The surface covered by the binder lay on a single Cache domain-containing protein from Motiliproteus. It combined a patch of strands bearing aromatic and aliphatic side chains, a neighboring helix rich in charged residues, and an acidic tail.

Target sequence: MANTKTLSQAICLLTLVLFSFASSAADRGTSQQARELLDNAVQVLKNQGPEQAFTAFNNQQGGYVQGDLYIFAIDMKGTYYASGANPNLVGQSLSETSDAAGKPIGQEILKLADRIGYGIIEYEWLNRETNDIEHKFSRIRRVGNYVLGVGFYLPEE

Starting sequence of the 91-residue minibinder: MTVEELTREANRFIREFNRDLQAAKAARSPAALAVLKRRLDRGFDSLIRQYLRLIKQSRGAERDKAQVQKNPVKGKLADAQDDLELAMQAV

All structures and effects described here came from computational prediction, and none was confirmed by experiment.

The binder's second helix laid F44, I48 and L52 against a patch formed by the target's I120, F137, F152 and L154, while its third helix ran past the target's Y118, I120 and E122. Each mutant was built on the template, meaning the best design so far, and compared with it. Substitutions always refer to the binder.

K37→V/D79→G came out far ahead of the starting design in the prediction. In the second helix, K37 had formed a salt bridge with the target's E36 but also sat near the positive R35, which valine only grazed. In the third helix, glycine gave up the hydrogen bond from D79 to the target's Y118. Nearby, binder D41 settled against R35, and binder Q81 lost its hydrogen bond to the target's R139. Relief of repulsion near R35 was a plausible cause, although neither substitution was tested alone. This mutant became the template.

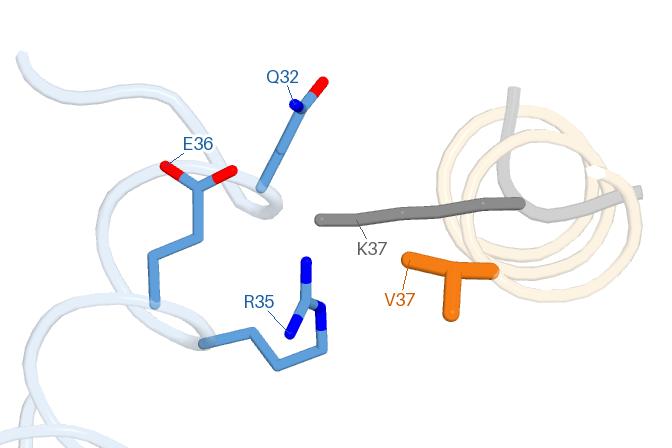
K37→V beside target Q32, R35 and E36, with the old side chain in gray, the new one in orange and target residues in blue. Dashes in these pictures mark polar contacts in a single prediction; the text follows the consensus of the predictions, so the two can differ.

R49→Q/D82→F left predicted binding about the same. Glutamine kept the arginine's contact with the target's L154 and its hydrogen bond to the backbone of P155, but lost the salt bridge to E157. Phenylalanine, in the third helix, lay against the target's Y118 as aspartate had, and also reached R141. The changes may have been minor or may have cancelled, and the template was retained.

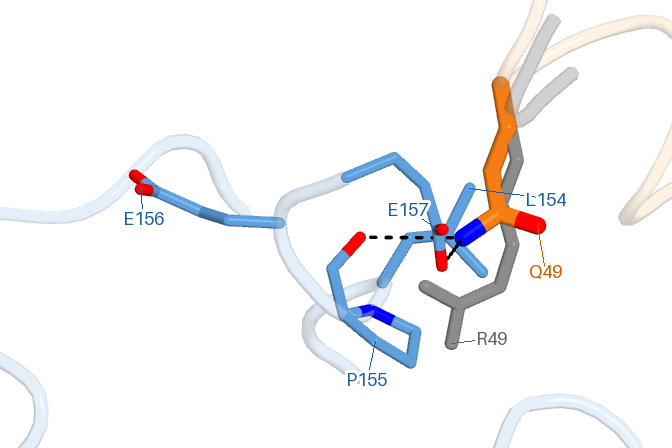
R49→Q with target L154, P155, E156 and E157.

K70→A/A78→M fell far behind in the prediction, and the model could not place the binder with confidence. In the template, K70 formed a salt bridge with the target's E122, and A78 sat against the target's Y118 and I120. Alanine could not pair with a charge, and methionine may have been too long for so close an approach. Neither was carried forward.

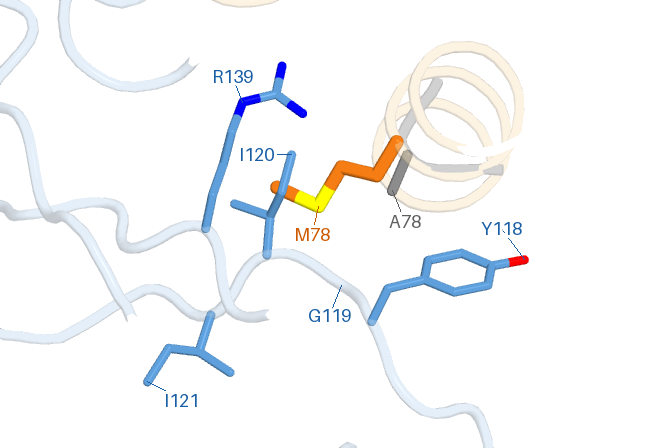
A78→M overlaid on the template's pose, with target Y118, G119, I120, I121 and R139.

I48→W/A78→L was predicted to impair binding severely, with no reliable complex emerging. I48 had rested on the target's F137 and L154. Both replacements were hydrophobic but larger, so crowding was a reasonable inference. This agreed with the methionine result at position 78, though a second substitution clouded each case.

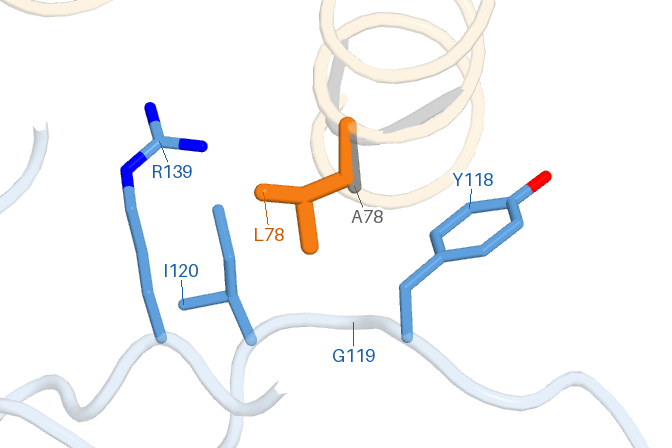
A78→L overlaid on the template's pose, with target Y118, G119, I120 and R139.

With F44→T/R49→G, the design came out far behind in the prediction. F44 had nestled among the target's S31, I120 and F152, and R49 had held the tail. The binder now adopted a different pose, with threonine against the target's I116 and glycine just brushing R115. Removing two large side chains, one in favor of helix-weakening glycine, probably left too little to hold the second helix in its original place.

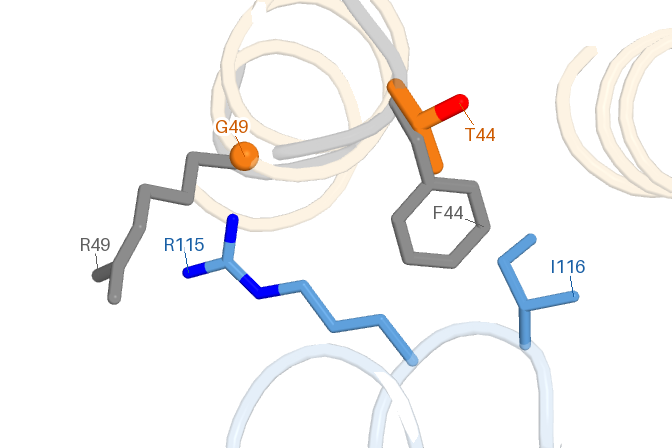
F44→T/R49→G with target R115 and I116, the template binder being overlaid on the mutant's pose.

A large predicted loss of binding followed D41→S/R49→H, and the binder's position became uncertain. D41 had touched the target's Q32 and formed a salt bridge with R35, an ionic pairing that serine could not supply. Histidine, shorter than arginine and mostly neutral, was unlikely to preserve the bridge to the target's E157. The pair thus put charge pairings on both sides of the hydrophobic patch at risk.

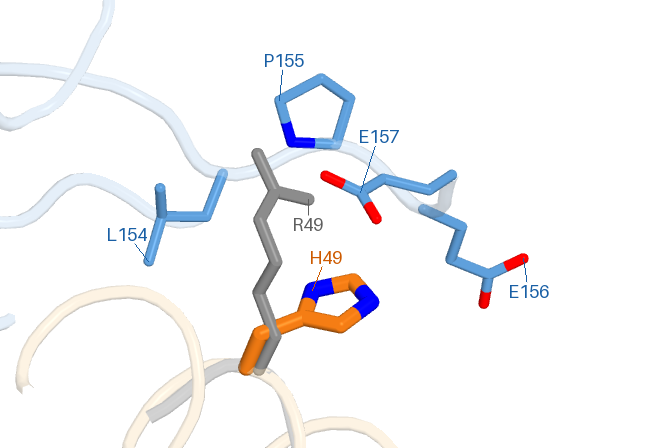
R49→H overlaid on the template's pose, with target L154, P155, E156 and E157.

F44→E/K56→Y was predicted to impair binding greatly and gave no dependable structure of the complex. Glutamate would have put a charge where phenylalanine met the target's I120 and F152, and burying a charge is usually costly. Tyrosine, further along the second helix, could not reproduce the salt bridge from K56 to the target's E156. Either change could have been responsible.

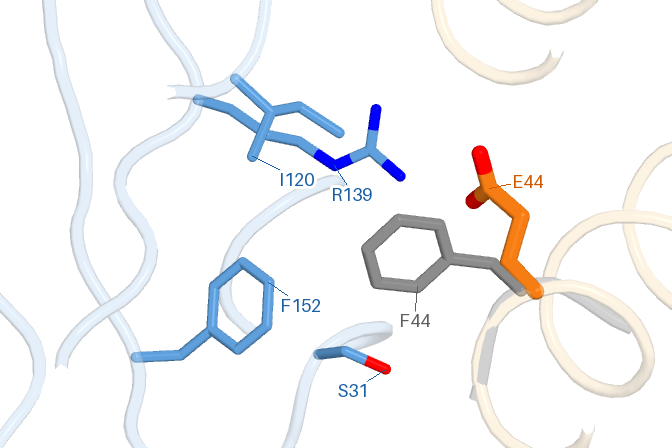
F44→E overlaid on the template's pose, with target S31, I120, R139 and F152.

The prediction put L52→F/K74→H far behind the template, without settling on a binding mode. L52 had touched the target's F137 and L154, where a rigid ring might have fitted poorly. K74, in the third helix, had done several jobs: it lay along the target's I120 and E122, donated a hydrogen bond to the I120 backbone, and formed a salt bridge with E122. Histidine probably lacked the reach and charge to do them all.

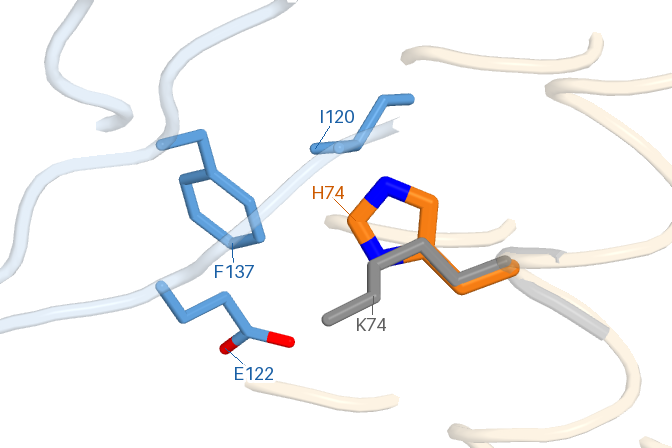
K74→H overlaid on the template's pose, with target I120, E122 and F137.

D45→R/K74→N also came out far behind in the prediction, with no trustworthy placement. In the template, D45 sat near the target's negative E157, so arginine might have seemed a better match on charge alone. Asparagine, however, was too short and neutral to replace the lysine's pairing with the target's E122. Any benefit or harm from the arginine could not be separated from that loss.

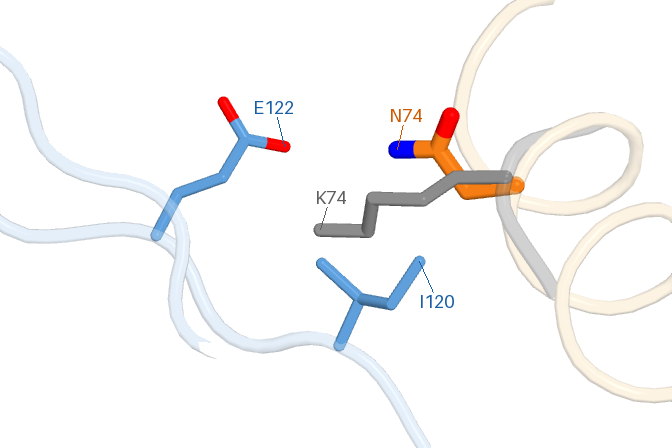
K74→N overlaid on the template's pose, with target I120 and E122.

G79→D/E85→R was predicted to improve binding. Aspartate restored the hydrogen bond to the target's Y118, and it generally suits a helix better than glycine. E85, late in the third helix, had formed a salt bridge with the target's R141 while lying near the negative D39. Arginine removed that repulsion but lay against R141, placing two positive charges together, so charge alone did not explain the gain. Both substitutions entered the template, which kept V37.

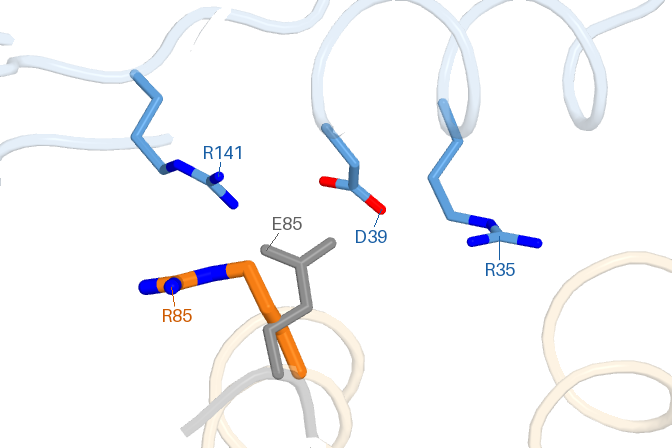
E85→R with target R35, D39 and R141.

R49→Q/K74→R was predicted to impair binding sharply relative to this new template, and the complex could not be modelled reliably. Glutamine removed the charge facing the target's E157, though an earlier mutant had tolerated that. Arginine kept the charge at position 74, but its broad, flat head may not have fitted between the target's E122 and the I120 backbone as lysine's compact amine did.

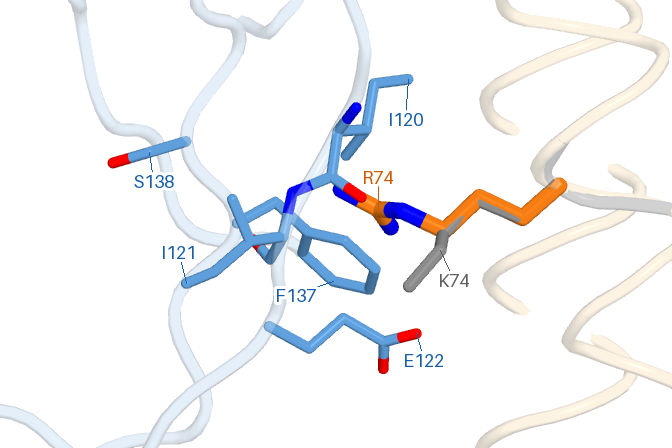
K74→R overlaid on the template's pose, with target I120, I121, E122, F137 and S138.

D82→Y/R85→S came out level in the prediction. Tyrosine maintained contact with the target's Y118 and extended to R141, which serine at position 85 scarcely reached. The ring may have compensated for the missing arginine contact, or neither may have mattered much. The template stayed unchanged.

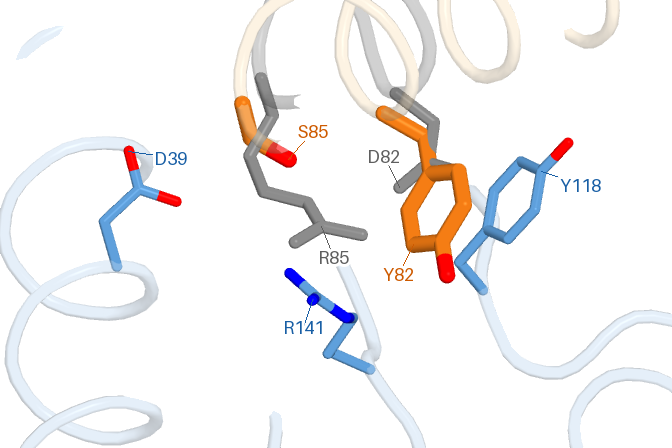
D82→Y/R85→S with target D39, Y118 and R141.

D82→Y/Q89→E likewise made little difference to predicted binding. Tyrosine again spanned the target's Y118 and R141. Near the binder's end, glutamate formed a hydrogen bond with the target's Q43, which glutamine had only skimmed, and binder R85 traded its contact with R141 for a salt bridge to the target's D39. These added polar contacts brought no clear gain, perhaps because water competes well at an interface's edge, and the mutant was not kept.

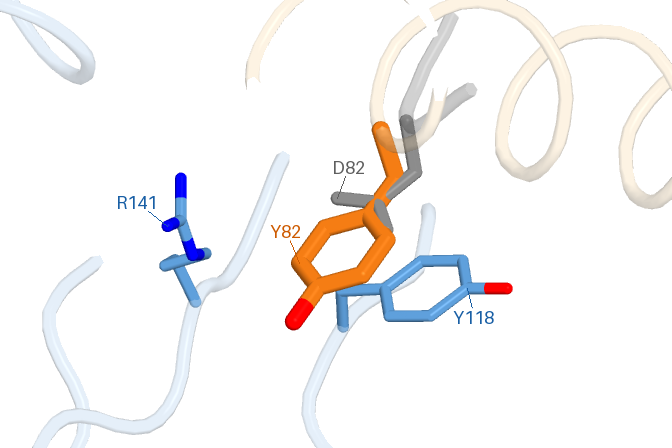
D82→Y with target Y118 and R141.

R49→Q/D82→Y dropped far behind in the prediction, leaving the binder without a well-defined position. Glutamine forfeited the salt bridge to the target's E157, and tyrosine replaced the aspartate beside the target's Y118. Yet each had appeared in a mutant that held level, and the similar R49→Q/D82→F had been neutral on the earlier template. The contacts did not explain this difference.

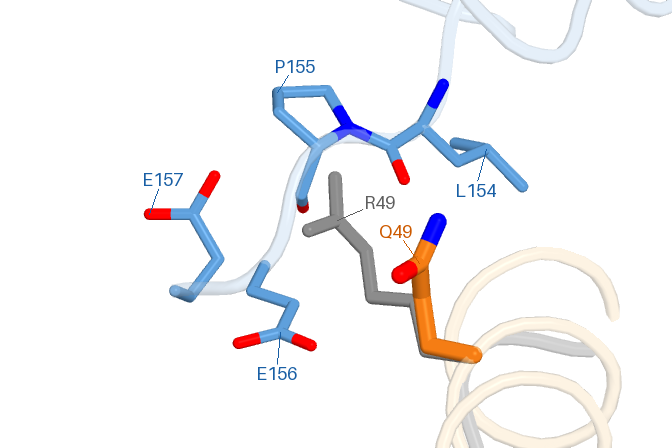
R49→Q overlaid on the template's pose, with target L154, P155, E156 and E157.

K70→Q/D82→Q was predicted to impair binding heavily, and no convincing complex formed in the model. Neutral glutamine could not maintain the salt bridge from K70 to the target's E122, while position 82 lost its aspartate beside the target's Y118. Since position 82 had sometimes accepted other residues and both mutants lacking K70 had fared badly, the lysine was the likelier cause, though it was never changed alone.

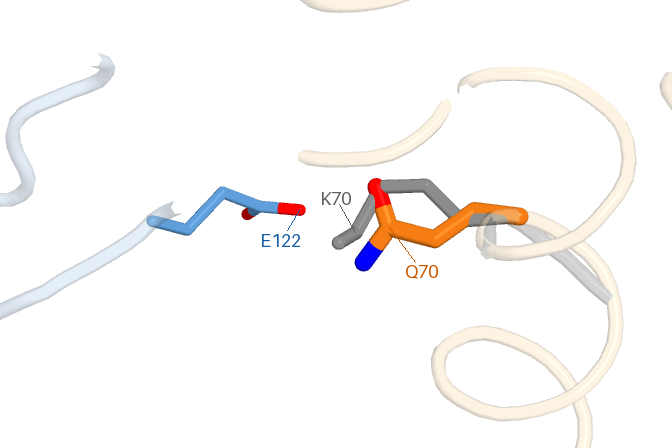
K70→Q overlaid on the template's pose, with target E122.

The best design overall was the template produced by G79→D/E85→R. It differed from the start only by K37→V/E85→R, came out far ahead of it in the prediction, and had a confidently modelled interface.

Final sequence: MTVEELTREANRFIREFNRDLQAAKAARSPAALAVLVRRLDRGFDSLIRQYLRLIKQSRGAERDKAQVQKNPVKGKLADAQDDLRLAMQAV

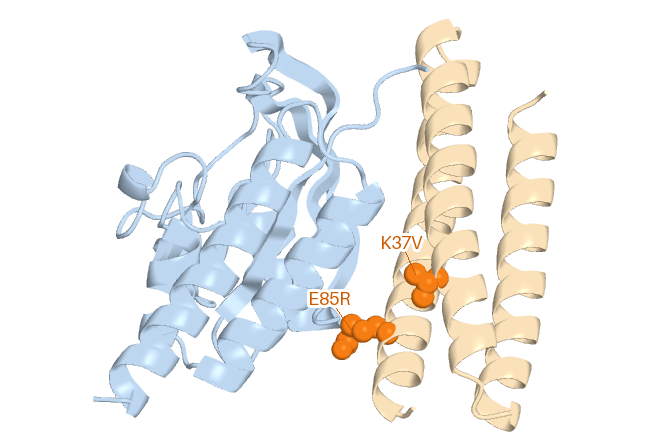
The final complex, with the target in pale blue, the binder in pale orange and the side chains that differ from the start as orange spheres.

For this target, the predictions favored a closely fitted hydrophobic center: aromatic F44 against the target's I120 and F152, aliphatic I48 and L52 against its F137, and small A78 beside its I120. Around that center they favored complementary charges, with binder lysines at 70 and 74 for the target's E122, R49 and K56 for its acidic tail, and D41 for its R35. The best design also had neutral valine at 37 and an aspartate at 79 hydrogen-bonded to the target's Y118. Binder positions 82, 85 and 89 appeared more forgiving, although extra contacts there did not ensure a gain.

The changes to avoid, as far as paired substitutions could show, were added bulk at 48, 52 or 78, a polar or charged residue at 44, and loss of the charged partners around the center. That applied especially to K74, where every mutant, even one with arginine, came out far behind in the prediction.